# Shaping a minibinder against an IS30 family transposase

We started with a helical minibinder of 80 residues, lying with its second and third helices against a Bacillota protein annotated as "transposase and inactivated derivatives, IS30 family", possibly a single domain of it.

The target: MAVYKSITFDNRKKIAALYAKGMSISDISDEVGVALRTLYVELKRGATGKLDQNQRPAYDPVLAQRTYQENIRRRGSGPKRKEVKK

The starting binder: MSEEERLLLKFAIEMIFKFLKAESEGYIENIDEFFDDALKEAFKRVPEHLKSDEFQVKIFDAFEAIYVDFKKAKEELKQQ

The predicted pose of the binder on its target:
């Protein structure tokens, strides 16, 4: 695979559910079938800036999806730079 | 240096050697698999009293930093 590090929204929802239960990041990686490095990057992408009930950085799958998609598709046919968006 | 810090340093040094060995003897076909195997191996070797999500994030952050710097060094060597 060309290392897209793409995660489907169904995967993001599953990650969020398991993470909220307090499952270790390693076990989530195995359960969902995503690489560990990809998962750590994904958790940072969806980080809300708050802590969850397990005292870990809270993860929001909708935020993660929106951020990723906005970085890929800014105003139509591809952005000049991914970081120039809002 | 605390036990946690000493272990983290040890894992970081081992990861550097893993990257150097892989590059000198062959190539990394799948960086995600290589990285994941290294992380899982390190996590198994964390004593139970040091296991925590926070410590495992520190291990990941160290390994990611090493990977980023390794890529930068390789790119700079290409520029000659």
């Amino acid at each position: 695979m060309a290392v897209y590090k793409s995660i489907t929204f169904d995967n993001r929802k599953k990650i969020a559910a398991l993470y909220a239960k307090g499952m270790s990041i390693s076990d989530i990686s195995d359960e969902v079938g995503v690489a560990l490095r990809t998962l750590y990057v994904e958790l940072k992408r969806g980080a809300t800036g708050k802590l969850d009930q397990n005292q870990r950085p809270a993860y929001d799958p909708v935020l993660a999806q929106r951020t990723y998609q906005e970085n890929i598709r800014r105003r139509g046919s591809g952005p000049k730079r991914k970081e120039v968006k809002k | 240096m605390s036990e946690e810090e000493r272990l983290l340093l040890k894992f970081a040094i081992e990861m550097i050697f893993k990257f150097l060995k892989a590059e000198s003897e062959g190539y990394i076909e799948n960086i995600d698999e290589f990285f994941d195997d290294a992380l899982k191996e390190a996590f198994k070797r964390v004593p139970e009293h040091l296991k925590s999500d926070e410590f495992q994030v520190k291990i990941f952050d160290a390994f990611e930093a090493i990977y980023v710097d390794f890529k930068k060094a390789k790119e700079e060597l290409k520029q000659q």

On binder helix 2, Asp32 formed a salt bridge with target Arg37, and Phe35 packed against that arginine. Asp36 rested on target Ala35 and Leu36 and hydrogen-bonded to the backbone of Leu36 and Arg37. Binder Leu39 and Lys40 also leaned on Leu36.

From binder helix 3, Val57 met target Tyr40, Tyr67 met Arg37, and Phe60 lay across Arg37, Tyr40 and Lys44. Binder Asp53, Asp61 and Glu64 paired with target Arg56, Lys44 and Arg37, respectively.

Every structure and binding effect here was computed by a model, not measured. Each mutant was built on, and compared with, the best design so far, which we'll call the baseline.

## 1. p.Phe35Leu + p.Gln56Met

Predicted binding for p.Phe35Leu + p.Gln56Met was far weaker than for the baseline. Binder Phe35 had packed on target Arg37, while Gln56 only grazed Tyr40. The mutant had no reliable placement, so its contacts were unknown. Losing a ring beside the arginine may have hurt, but we couldn't separate the two changes.

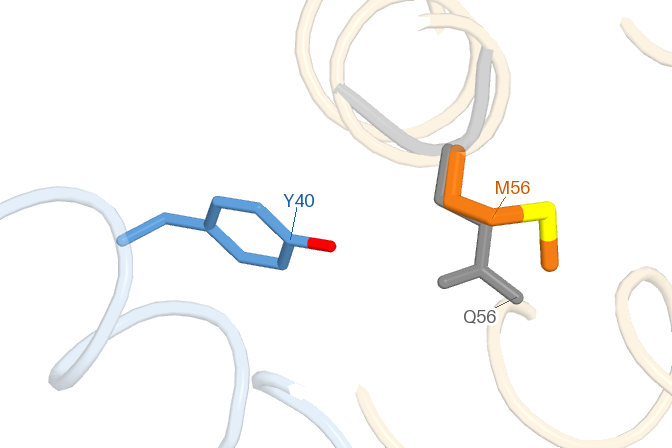
Binder p.Gln56Met near target Tyr40, laid onto the baseline pose, with the old side chain gray, the new one orange and target residues blue. Dashes in these pictures mark polar contacts in a single prediction; the text follows the consensus of the predictions, so the two can differ.

## 2. p.Leu39Met

What p.Leu39Met did to predicted binding was reduce it. Binder Leu39 had rested against target Leu36, and with methionine the model could not settle on an arrangement. Both side chains are hydrophobic, so the branched shape of leucine may matter here.

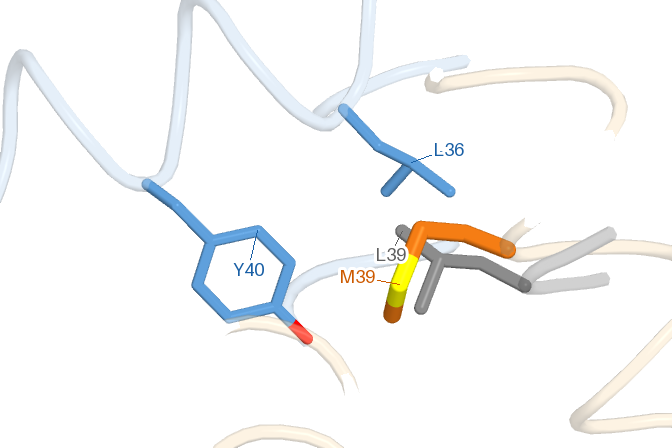
Binder p.Leu39Met with target Leu36 and Tyr40.

## 3. p.Phe35Leu + p.Asp61Glu

When p.Phe35Leu + p.Asp61Glu was modeled, the complex was greatly destabilized. The binder's ring against target Arg37 was gone again, and the acid that paired with target Lys44 was one carbon longer. No dependable pose emerged. Two poor mutants now shared Leu35, which cast suspicion on it without clearing Glu61.

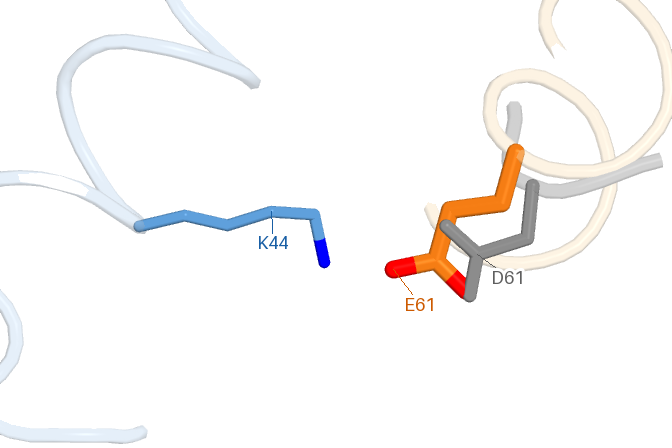
Binder p.Asp61Glu beside target Lys44, laid onto the baseline pose.

## 4. p.Asp32Arg + p.Gln56Arg

So, p.Asp32Arg + p.Gln56Arg versus the baseline: the mutant was predicted to bind much more weakly, and its position was uncertain. Binder Asp32 had paired with target Arg37, so reversing its charge plausibly brought repulsion. The second arginine, replacing a light touch on target Tyr40, may also have contributed.

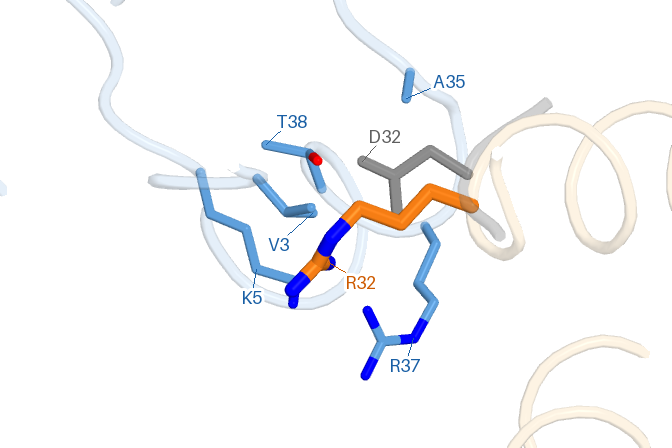
Binder p.Asp32Arg amid target Val3, Lys5, Ala35, Arg37 and Thr38, laid onto the baseline pose.

## 5. p.Leu39Arg + p.Phe60Trp

Computed binding for p.Leu39Arg + p.Phe60Trp fell below the baseline. One change put a charge where the binder had met hydrophobic target Leu36. The other enlarged the ring lying across target Arg37, Tyr40 and Lys44. Either could have spoiled the fit, and the model offered no trustworthy pose to tell us which.

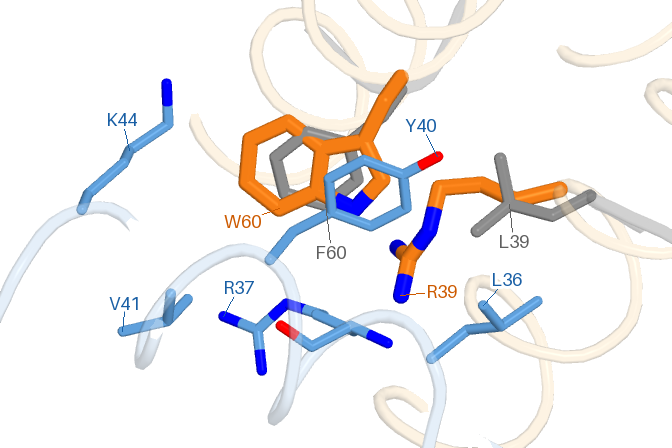
Binder p.Leu39Arg + p.Phe60Trp with target Leu36, Arg37, Tyr40, Val41 and Lys44, laid onto the baseline pose.

## 6. p.Phe35Ala

On its own, p.Phe35Ala lowered predicted binding and left the docking in doubt. An aromatic face can lie against an arginine, as binder Phe35 may have done with target Arg37, and a methyl group cannot replace it. Both leucine mutants fitted that reading, although their larger losses involved other changes.

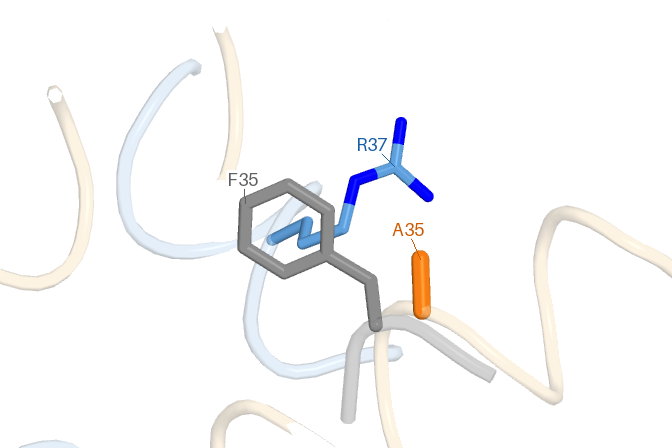
Binder p.Phe35Ala beside target Arg37.

## 7. p.Phe60Ile

With p.Phe60Ile, the modeled complex was severely destabilized and had no well-defined geometry. Isoleucine kept this binder position hydrophobic, so that property was evidently not enough. A flat ring probably suited target Tyr40 and the long side chains of Arg37 and Lys44 better than a short, branched group.

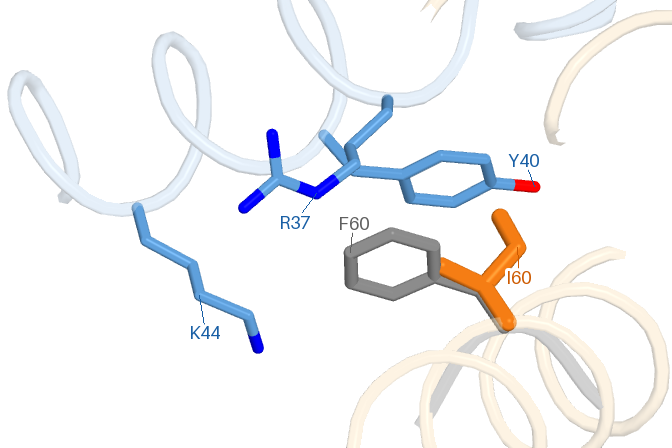
Binder p.Phe60Ile with target Arg37, Tyr40 and Lys44, laid onto the baseline pose.

## 8. p.Phe43Leu + p.Phe60Arg

Against the baseline, p.Phe43Leu + p.Phe60Arg was expected to bind far more weakly. Binder Phe43 had only brushed target Ser26, Leu36 and Tyr40. The mutant couldn't be placed with confidence, but Arg60 was the likelier culprit, since it replaced the ring with a positive charge near target Arg37 and Lys44.

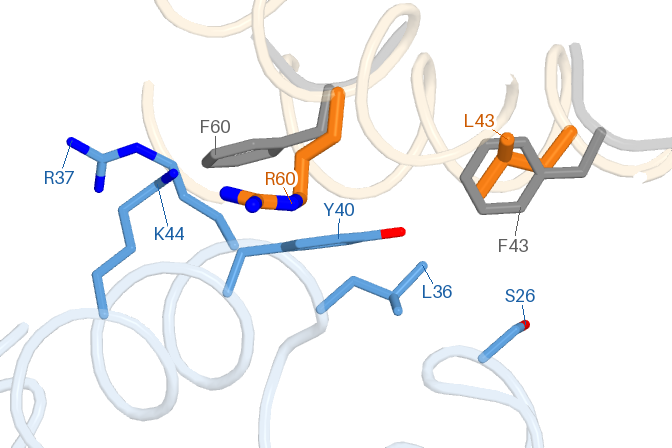
Binder p.Phe43Leu + p.Phe60Arg with target Ser26, Leu36, Arg37, Tyr40 and Lys44, laid onto the baseline pose.

## 9. p.Met15Leu

Predicted binding strength for p.Met15Leu was far below the baseline, with no convincing pose. Met15, in binder helix 1, had no consistent contact with the target, so contacts didn't explain this. Perhaps the binder's own packing suffered.

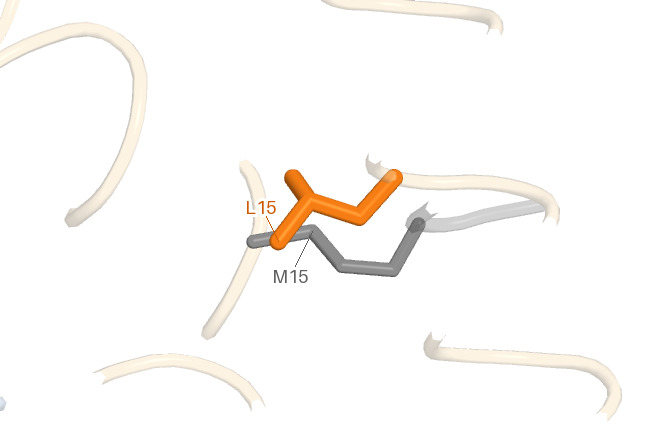
Binder p.Met15Leu, with no target residue close enough to draw.

## 10. p.Gln56Lys + p.Val57Phe

The effect of p.Gln56Lys + p.Val57Phe was to improve predicted binding, and this mutant became the baseline. Binder Lys56 just skimmed target Tyr40, as glutamine had. But where Val57 had reached only Tyr40, Phe57 packed against target Ile25, Tyr40, Leu43 and Pro57. Covering that hydrophobic patch was the likely gain, though neither change was tested alone.

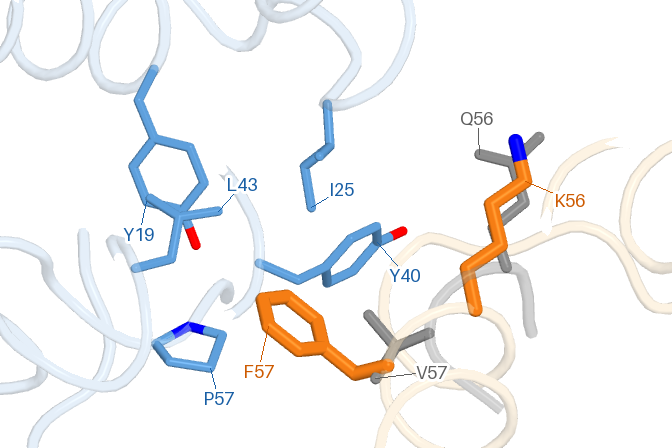
Binder p.Gln56Lys + p.Val57Phe with target Tyr19, Ile25, Tyr40, Leu43 and Pro57.

## 11. p.Lys40Ser + p.Asp53Asn

Modeling p.Lys40Ser + p.Asp53Asn gave a much less stable complex, whose arrangement was unclear. Serine lacked the long chain that binder Lys40 had laid on target Leu36, and asparagine lacked the charge for a salt bridge to target Arg56. Either loss, or both, could have been responsible.

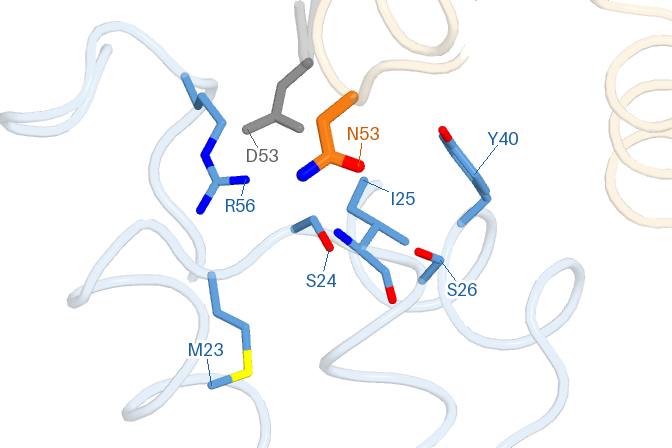
Binder p.Asp53Asn with target Met23, Ser24, Ile25, Ser26, Tyr40 and Arg56.

## 12. p.Phe57Met + p.Phe60Met

And p.Phe57Met + p.Phe60Met versus the baseline? Predicted binding was far weaker, and the pose unreliable. Both binder rings had packed on target Tyr40, with Phe57 extending over the hydrophobic patch and Phe60 reaching Arg37, Val41 and Lys44. Flexible methionines presumably could not reproduce those broad, rigid surfaces.

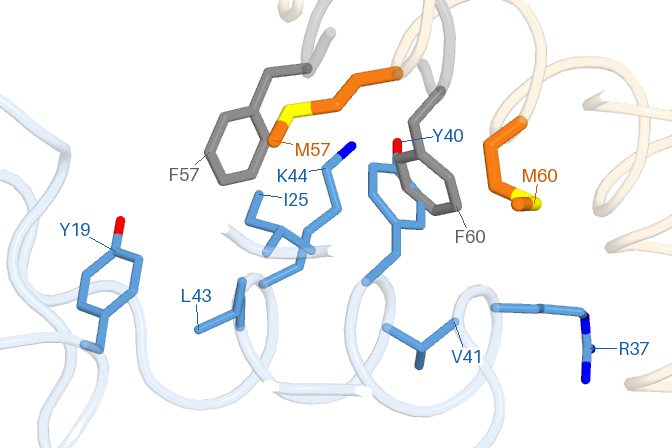
Binder p.Phe57Met + p.Phe60Met with target Tyr19, Ile25, Arg37, Tyr40, Val41, Leu43 and Lys44.

## 13. p.Asn30Lys + p.Glu54Ala

Computed binding for p.Asn30Lys + p.Glu54Ala exceeded the baseline, so both changes were carried forward. Binder position 30 sat in a loop and position 54 in helix 3, and neither steadily touched the target before or after. Alanine does favor helices, but the contacts left this gain unexplained.

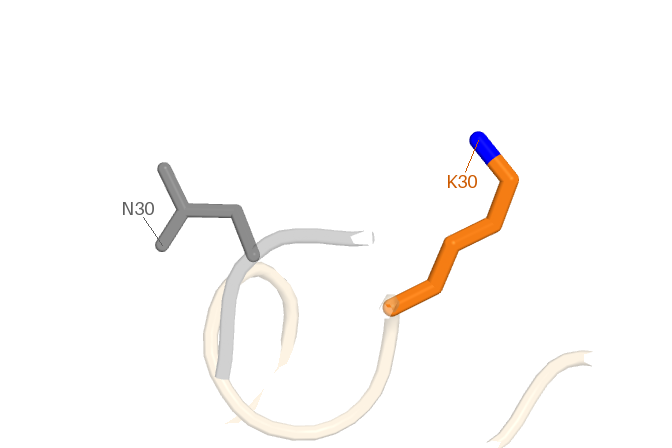
Binder p.Asn30Lys, with the old binder laid onto the new pose and no target residue close enough to draw.

## 14. p.Lys40Arg

What p.Lys40Arg did was strengthen predicted binding, giving us a new baseline. Binder Arg40 kept lysine's packing on target Leu36 and added a hydrogen bond to target Ser29 and a salt bridge to target Asp30. The charge was unchanged, so the benefit probably came from arginine's longer reach and branched array of hydrogen-bond donors.

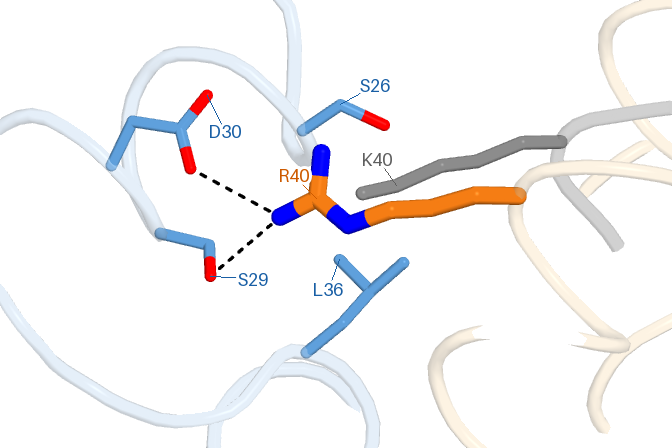
Binder p.Lys40Arg with target Ser26, Ser29, Asp30 and Leu36.

## 15. p.Phe57Tyr + p.Phe60Ile

When p.Phe57Tyr + p.Phe60Ile was modeled, the complex was sharply destabilized and the binder found no firm seat. Tyrosine added a hydroxyl to the ring that had met target Ile25, Tyr40 and Pro57. But Ile60, replacing the ring over target Arg37, Tyr40 and Lys44, had already been very costly alone, so we learned little about Tyr57.

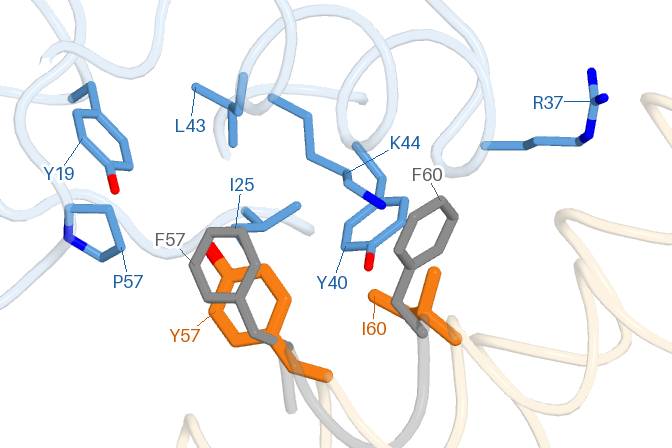
Binder p.Phe57Tyr + p.Phe60Ile with target Tyr19, Ile25, Arg37, Tyr40, Leu43, Lys44 and Pro57.

## 16. p.Asp53Glu

So, p.Asp53Glu versus the baseline: the mutant was predicted to bind more weakly. Binder Glu53 still packed against target Arg56, but the salt bridge was gone. The extra carbon seems to have put the right charge in the wrong place.

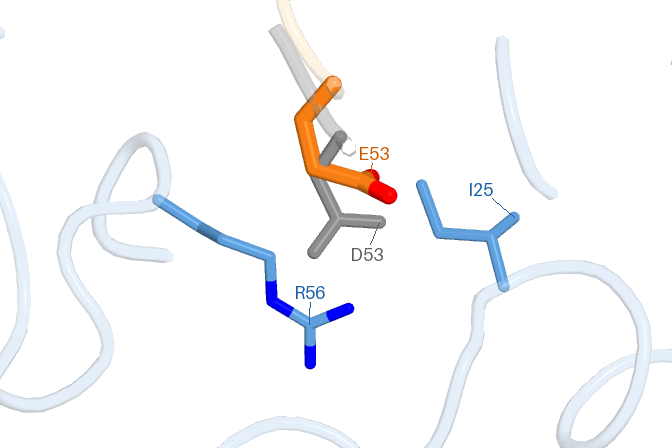
Binder p.Asp53Glu with target Ile25 and Arg56.

## What this target wants

The best design was mutant 14, carrying p.Asn30Lys + p.Lys40Arg + p.Glu54Ala + p.Gln56Lys + p.Val57Phe. Its predicted binding was far stronger than at the start, and its interface was modeled with confidence.

Its sequence: MSEEERLLLKFAIEMIFKFLKAESEGYIEKIDEFFDDALREAFKRVPEHLKSDAFKFKIFDAFEAIYVDFKKAKEELKQQ

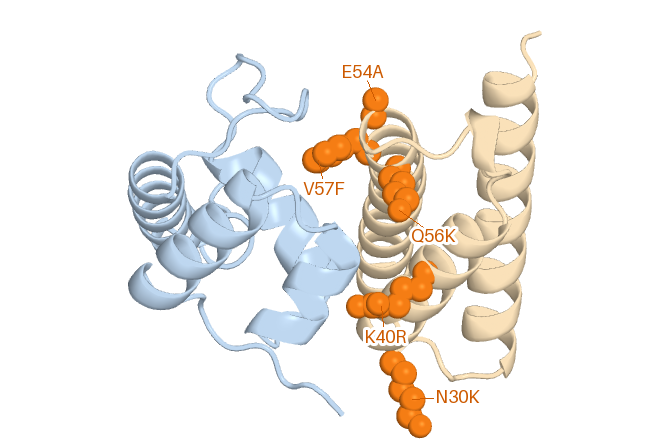
The final complex, with the target pale blue, the binder pale orange and side chains that differ from the start as orange spheres.

The predictions favored aromatic rings on the binder: Phe60 across target Arg37, Tyr40 and Lys44, Phe57 over Ile25, Tyr40 and Pro57, and Phe35 against Arg37. Binder Leu39 packed on target Leu36 and Tyr40, supported by Phe43 on Tyr40 and Tyr67 on Arg37.

Around those, they favored charges of the right sign and reach, with binder Arg40 meeting target Ser29 and Asp30, and the short Asp53 meeting Arg56. Binder Asp61 and Glu64 kept their salt bridges to target Lys44 and Arg37, and Asp36 its backbone hydrogen bonds, though none of these three was tested alone.

The predictions argued against giving up the phenylalanines, especially binder Phe60, and, less directly, against placing positive charge near target Arg37. Even mild-looking binder changes deserved caution, since p.Leu39Met, p.Asp53Glu and, away from the interface, p.Met15Leu each weakened predicted binding.